# Questions Put to a Methionine-Rich Patch: A Minibinder Against a YceI-like Protein

The target is a YceI-like domain-containing protein from Marinilabilia: MTRFALQTLLIIALTIISTTATKAQTLNLTGNKNSVVVTGTSSLHDWEMVLSDFRATAEVTQNDDGSFTLTKAGLTGDANKLSSDNSMMDKKAHEALEAKKAPALTFRQSAPLNIQAGNDKKVQIKGNLTIAGETRPVSLPINLSYQESGNITVKGTATIQMSDYEMDPPTAMFGTIKTGDEVKVNINLELK

The binder is a 63-residue minibinder, and its starting sequence is: MSERDELAANLAQFMETLARQGRMPPGAREAYDKLDRAFREGKLTIEQFAEAWREFAELVESR

The site on the target combines a helix, with Ser87, Met88, Met89 and Lys92, and several loops, which bring Leu44, His45, Asp85, Asn86, Ala172, Met173, Phe174, Thr176 and Ile177. Much of it is nonpolar, with polar groups around the rim and one positive charge at Lys92. In the starting model, the binder covers this patch with helices 2 and 3, the loop before helix 2, and its C-terminal end. Both chains have a Leu44, so watch which one is meant.

Every structure and every outcome here is computed by a prediction model; nothing has been measured, and whether any of these designs really binds is unknown.

Each variant is compared with the working design, the best one so far. A variant predicted to be better takes its place; otherwise the working design stays as it is.

## Helix 3 over the target's helix and loops

What happens when three helix 3 residues change together, as A52N/R54Q/E58R? In the starting design, Ala52 packs against the target's Met173 and Phe174, and Arg54 grazes Met88. Glu58 lies on Met88, and its backbone hydrogen-bonds to Asn86.

Result: the predicted effect is strongly negative, and the working design stays. The model finds no placement it trusts, so new contacts can't be read. One likely factor is Asn52, which puts a polar group where a small nonpolar one faced Met173 and Phe174, but the three replacements aren't separated.

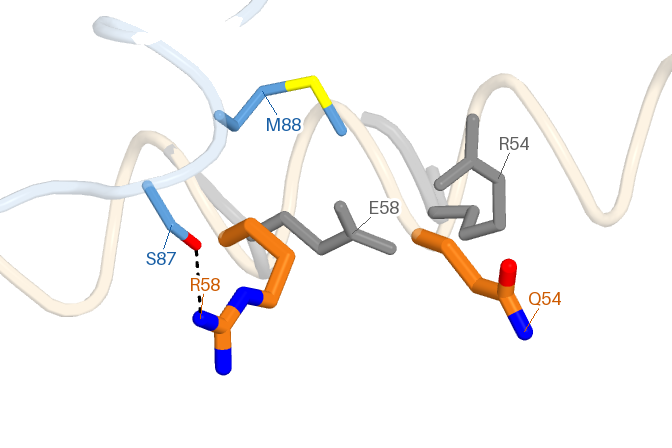
Close-up of E58R and R54Q, with old side chains gray, new ones orange, and the target's Ser87 and Met88 blue. In every panel, a dashed line is a polar contact in that particular model; only those that persist from model to model count as bonds in the text.

Can the binder accept K34H/E55P/L59I? Lys34, on helix 2, packs on Thr176 of the target. Glu55 forms a salt bridge with Lys92, and its side chain also hydrogen-bonds to the backbone of Met173. Leu59 sits on the target's Leu44 and Met88, while its backbone hydrogen-bonds to Asn86.

Result: again the predicted effect is negative, and large; nothing is carried forward. The docked arrangement is lost from the model. Proline tends to break a helix and carries no charge to pair with Lys92, so E55P is a plausible culprit, though not a proven one.

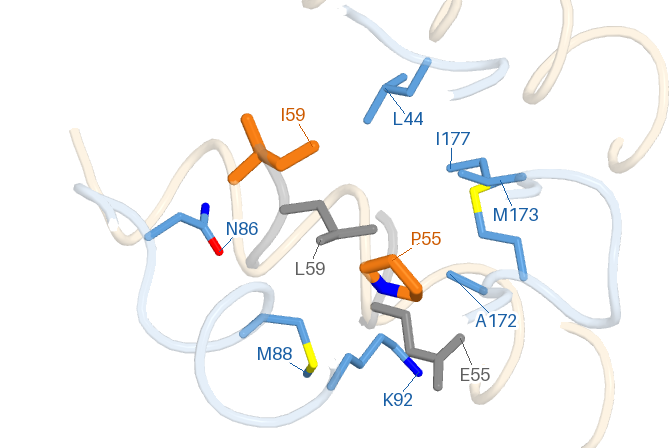
Close-up of L59I and E55P, laid onto the earlier design's pose, with the target's Leu44, Asn86, Met88, Lys92, Ala172, Met173 and Ile177.

What does Leu59 contribute by itself? L59H tests that position alone, replacing the leucine that packs on the target's Leu44 and Met88.

Result: this one replacement has a strongly negative predicted effect, so the binder keeps Leu59. No trustworthy pose remains. The likely reason is polarity: histidine is a poorer partner than leucine for two nonpolar side chains.

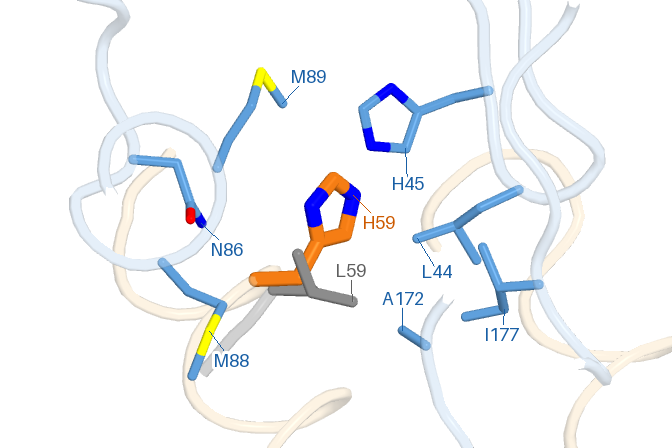
Close-up of L59H, laid onto the earlier design's pose, with the target's Leu44, His45, Asn86, Met88, Met89, Ala172 and Ile177.

## Helix 1, and helix 2 beside Met173

Does a residue away from the target matter? N10G changes helix 1, where Asn10 has no lasting contact with the target.

Result: the predicted effect is positive, and Gly10 joins the working design. The new residue doesn't touch the target either, so the contacts don't explain the gain.

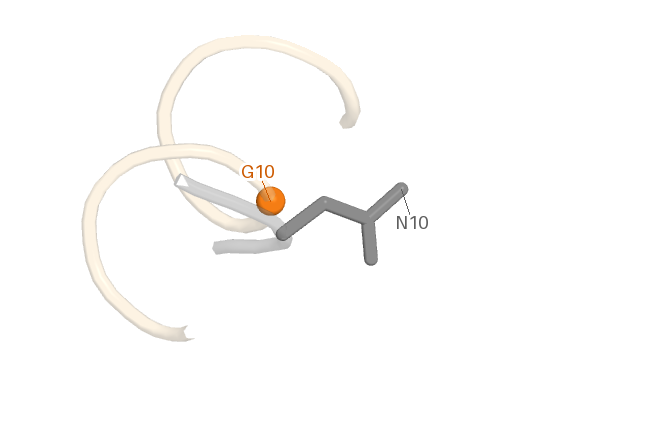
Close-up of N10G, where no target residue is close enough to be drawn.

How does the site respond to L35E/E58S/S62F? On helix 2, Leu35 packs on Met173. Glu58 still covers Met88 and hydrogen-bonds to Asn86 through its backbone, and Ser62, near the C-terminus, only brushes Asp85.

Result: strongly negative is the predicted effect, and the working design is unchanged. The model can't place the variant with confidence. L35E would set a negative charge against nonpolar Met173, a probable cost, but its share of the loss can't be isolated.

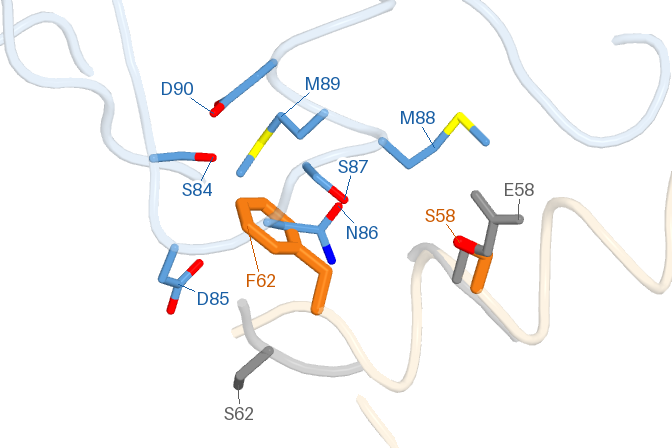
Close-up of S62F and E58S, laid onto the earlier design's pose, with the target's Ser84, Asp85, Asn86, Ser87, Met88, Met89 and Asp90.

Would a polar but uncharged residue do better at position 35? The variant is P25M/L35Q/E51Y. Pro25, in the loop before helix 2, packs on the target's Leu44; Leu35 packs on Met173; Glu51 has only a light touch on Phe174.

Result: the predicted effect is negative by a wide margin, and none of the three is kept. Here the pose can be read, and it shows more contacts, not fewer. Met25 reaches both Leu44 and His45 of the target, and Tyr51 packs on Phe174. Gln35 stays against Met173, with side-chain hydrogen bonds to that residue's backbone and to Thr176. Perhaps these bonds don't repay the loss of a nonpolar side chain at 35, though the other two replacements may share the blame.

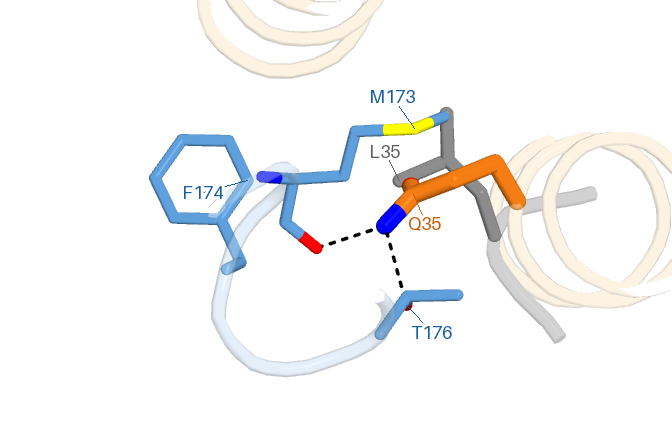
Close-up of L35Q, with the target's Met173, Phe174 and Thr176.

## Helix 3 and the C-terminal end

What if the charge facing Lys92 is reversed? E55R/S62R replaces Glu55, with its salt bridge to Lys92 and its hydrogen bond to the backbone of Met173, and also Ser62, which barely meets Asp85.

Result: a large negative effect is predicted, and Glu55 and Ser62 remain. No dependable pose emerges. Arg55 would bring a positive charge toward positive Lys92, so repulsion is a reasonable inference, with S62R as an untested partner.

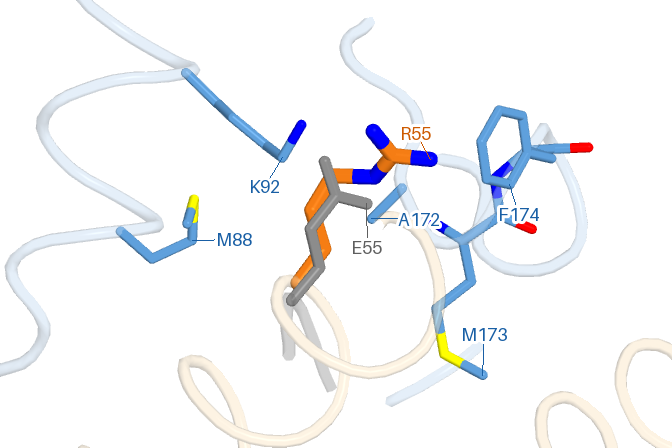
Close-up of E55R, laid onto the earlier design's pose, with the target's Met88, Lys92, Ala172, Met173 and Phe174.

Does more bulk help near Phe174? In E51K/A52F/E58Q, the outgoing residues are Glu51, lightly touching Phe174; Ala52, packed on Met173 and Phe174; and Glu58, with its packing on Met88 and backbone bond to Asn86.

Result: the predicted effect is strongly negative, so the working design holds. Phe52 and Gln58 keep the contacts of the residues they replace, but Lys51 has no steady partner. Elsewhere, Gln48 leaves Phe174, Glu61 loses its backbone bond to Asn86, and Leu59's backbone bond moves from Asn86 to His45. Phenylalanine is far larger than alanine and may push helix 3 out of place, though the set doesn't isolate it.

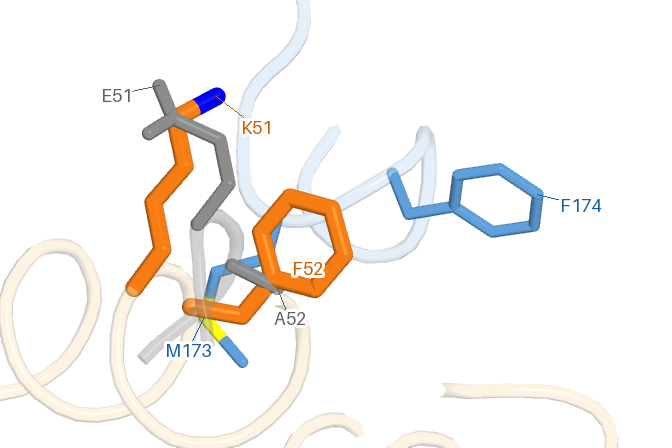
Close-up of A52F and E51K, with the target's Met173 and Phe174.

Is the side chain at position 62 needed? S62G removes it, and with it the serine's faint touch on Asp85.

Result: the predicted effect is neutral, and the working design keeps Ser62. Gly62 lightly meets Asp85 and Asn86. The binder's own Leu44 now packs on the target's Phe174, while Glu61 gives up its backbone bond to Asn86. So little side chain is lost that a small effect is unsurprising.

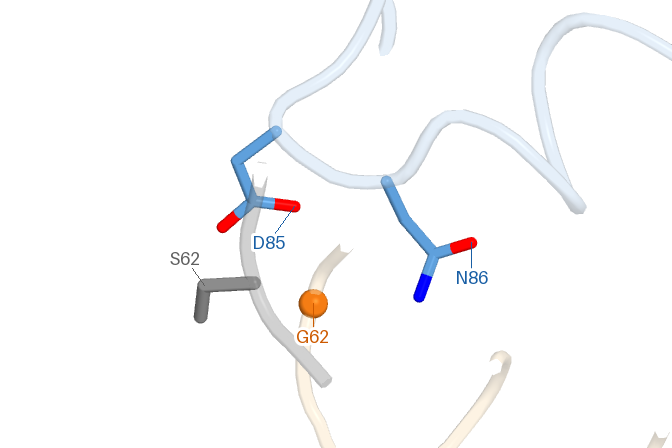
Close-up of S62G, with the target's Asp85 and Asn86.

What if the same glycine arrives with two other changes, as L11F/E30R/S62G? Leu11 on helix 1 and Glu30 on helix 2 have no steady contact with the target, and Ser62 only grazes Asp85.

Result: a positive effect is predicted, and all three replacements enter the working design. Phe11 now packs on Met173, and Leu35 adds Thr176 to its contacts. Arg30 still touches nothing steadily, Gly62 lightly meets Asp85, Asn86 and Ser87, and Glu61's bond to Asn86 is lost. S62G alone is neutral, so the gain probably involves the other two; the larger, aromatic Phe11 offers a visible reason, but E30R isn't ruled out.

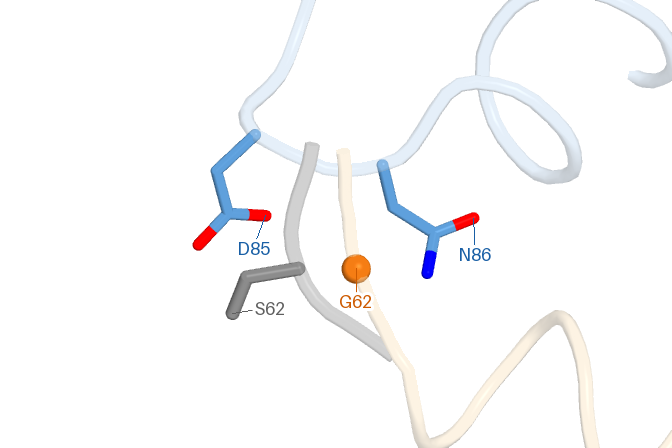
Close-up of S62G, within the triple variant, with the target's Asp85 and Asn86.

## Position 59 again, and the helices around Met173

Can a shorter nonpolar residue serve at position 59? A28V/L59V replaces Ala28 on helix 2, which skims the target's Leu44, and Leu59, packed on Leu44 and Met88 with its backbone bonded to Asn86.

Result: the predicted effect is negative, and severe; both original residues stay. The pose is no longer trusted. Valine is nonpolar but smaller than leucine, so it may fill the space less well, although A28V could also contribute.

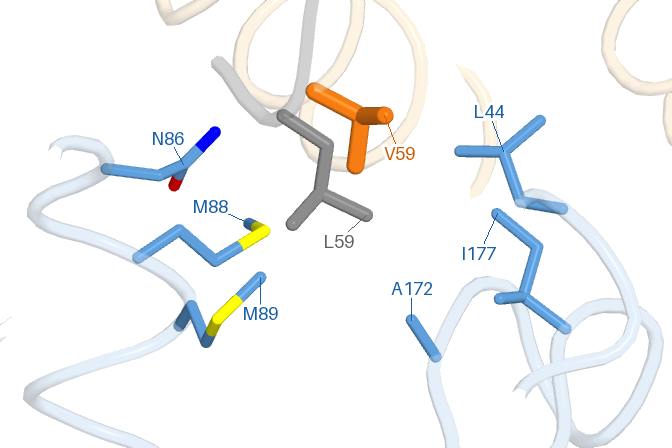
Close-up of L59V, with the target's Leu44, Asn86, Met88, Met89 and Ala172, and Ile177.

Does a positive charge on helix 1 change anything? A9K replaces Ala9, which has no steady contact with the target.

Result: no real change is predicted, and Ala9 stays. Lys9 finds no lasting partner on the target either, which fits the flat outcome.

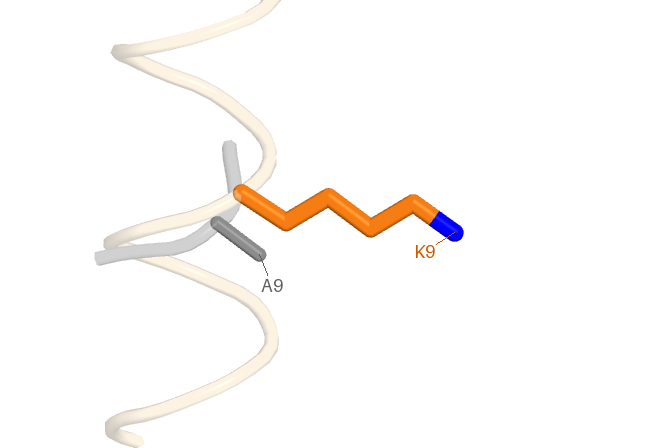
Close-up of A9K, where no target residue is close enough to be drawn.

Must the residue at position 56 be aromatic? L7P/F56L replaces Phe56 on helix 3, which packs on Met173, and Leu7 on helix 1, which doesn't steadily touch the target.

Result: positive is the predicted effect, and the working design takes both replacements. Leu56 still packs on Met173, Ala31 of helix 2 now joins it there, and Pro7 remains without a contact. The smaller leucine may leave room for Ala31, but the gain belongs to the pair, as neither replacement is tried alone.

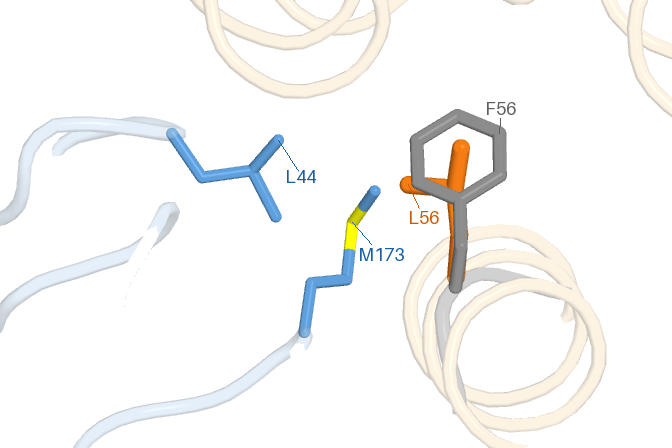
Close-up of F56L, with the target's Leu44 and Met173.

## The binder's ends and the loop before helix 2

What does L59V do beside a charge reversal at the C-terminus? The variant is L59V/R63E. Leu59 has its familiar place on the target's Leu44 and Met88, plus the backbone bond to Asn86; Arg63 shares a backbone-to-backbone hydrogen bond with Asp85.

Result: the predicted effect is strongly negative, and neither replacement is carried forward. The model offers no reliable placement. Valine's smaller size may again matter, and Glu63 would bring a negative charge near negative Asp85; the variant can't separate the two.

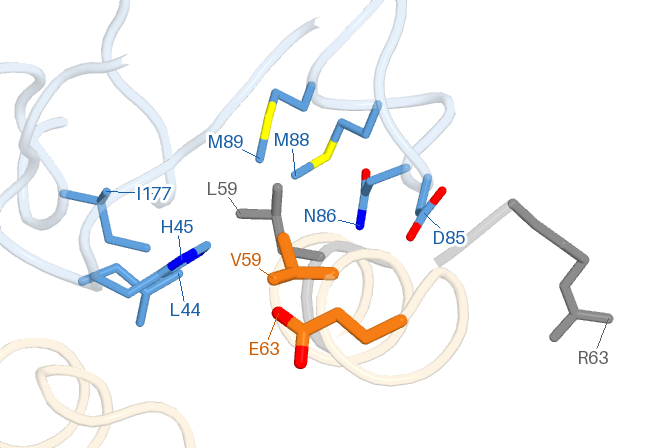
Close-up of L59V and R63E, with the target's Leu44, His45, Asp85, Asn86, Met88, Met89 and Ile177.

Could large aromatic residues cover the patch better? P25W/L35Y/L56V replaces Pro25, which packs on the target's Leu44; Leu35, on Met173 and Thr176; and Leu56, on Met173.

Result: a strongly negative effect is predicted, and the working design stays. Confidence in the pose disappears. Tryptophan and tyrosine are much bulkier than the residues they replace and may not fit, but L56V also changes a contact residue.

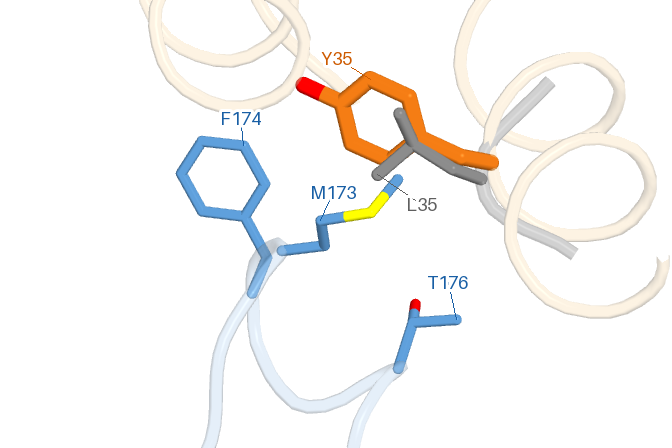
Close-up of L35Y, with the target's Met173, Phe174 and Thr176.

What follows from P25M/E51Q/E58R? Pro25 packs on the target's Leu44, Glu51 on Phe174, and Glu58 on Met88, with its backbone bond to Asn86.

Result: the predicted effect is negative, plainly but less severely than in many variants, and nothing is kept. Met25 adds His45, Gln51 stays on Phe174, and Arg58 keeps Glu58's contacts while gaining a hydrogen bond to Ser87. In exchange, Phe11 loses Met173 and Glu55 loses its packing on Ala172. Those losses may outweigh the local gains, but the contacts don't show which replacement causes them.

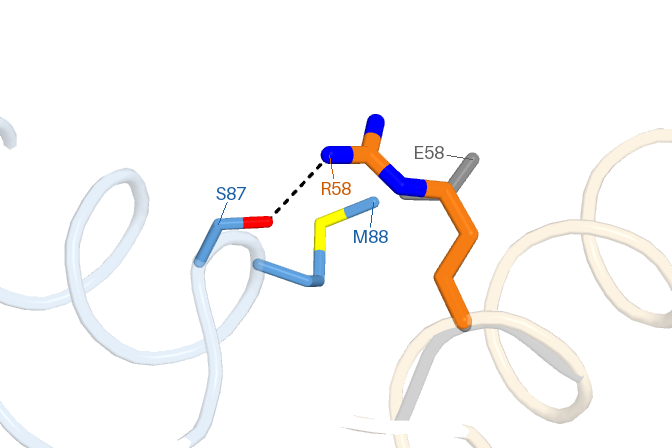
Close-up of E58R, with the target's Ser87 and Met88.

And if helix 2 becomes more polar, as A28S/K34R/L35N? Ala28 skims the target's Leu44, Lys34 packs on Thr176, and Leu35 packs on Met173 and Thr176.

Result: the predicted effect is strongly negative, and the working design remains. Ser28 and Arg34 keep the old contacts. Asn35 packs on Met173 and makes side-chain hydrogen bonds to its backbone and to Thr176. As with glutamine, new bonds accompany a worse prediction; losing leucine's nonpolar surface is a likely reason, not an isolated one.

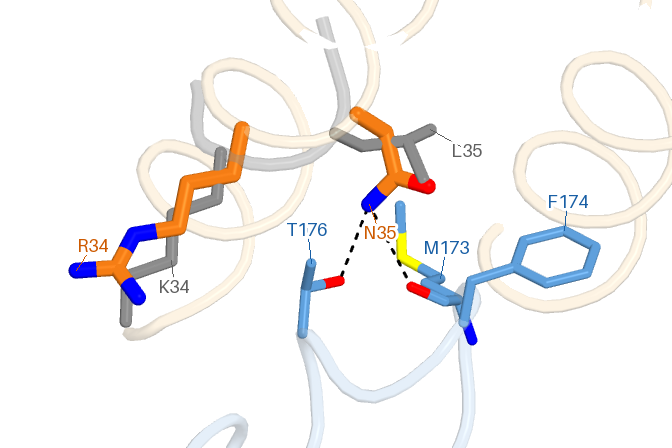
Close-up of L35N and K34R, with the target's Met173, Phe174 and Thr176.

## What this target wants from a binder

The best design overall carries L7P, N10G, L11F, E30R, F56L and S62G, and is predicted to be far better than the start: MSERDEPAAGFAQFMETLARQGRMPPGARRAYDKLDRAFREGKLTIEQFAEAWRELAELVEGR

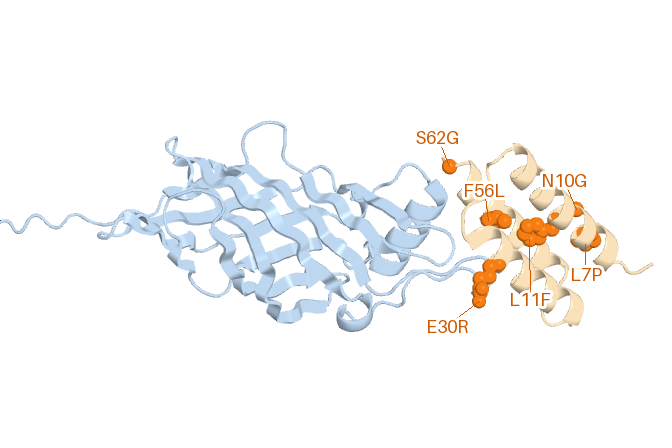
The whole final complex, with the target pale blue, the binder pale orange, and side chains that differ from the start shown as orange spheres.

The predictions favor a nonpolar core facing Leu44, Met88, Met173 and Phe174 of the target. Leu59 has the firmest support: histidine alone is strongly unfavorable there, and isoleucine and valine appear only in strongly negative variants. Leu35 is the next to protect. Glutamate, glutamine, asparagine and tyrosine all coincide with large predicted losses, though always in company, and extra hydrogen bonds don't rescue the two amides.

Around that core, size seems to matter. Small Ala52 is favored over asparagine or phenylalanine, and compact Pro25 over methionine or tryptophan, again only from combined replacements. Leucine at 56 and phenylalanine at 11 both belong to improved variants and both meet Met173.

At the charged edge, Glu55 suits Lys92; proline and arginine there both accompany large losses. Glu58 is also best left alone, since arginine, serine and glutamine bring no predicted gain in any combination. Position 62 accepts glycine, while phenylalanine and arginine appear only in poor variants.

Away from the contacts, the guidance is thinner. N10G helps in the predictions without a visible cause, and A9K changes little. What the predictions advise avoiding is clearer: polar or charged side chains in the leucine positions, a positive charge facing Lys92, and the assumption that more contacts mean a better binder.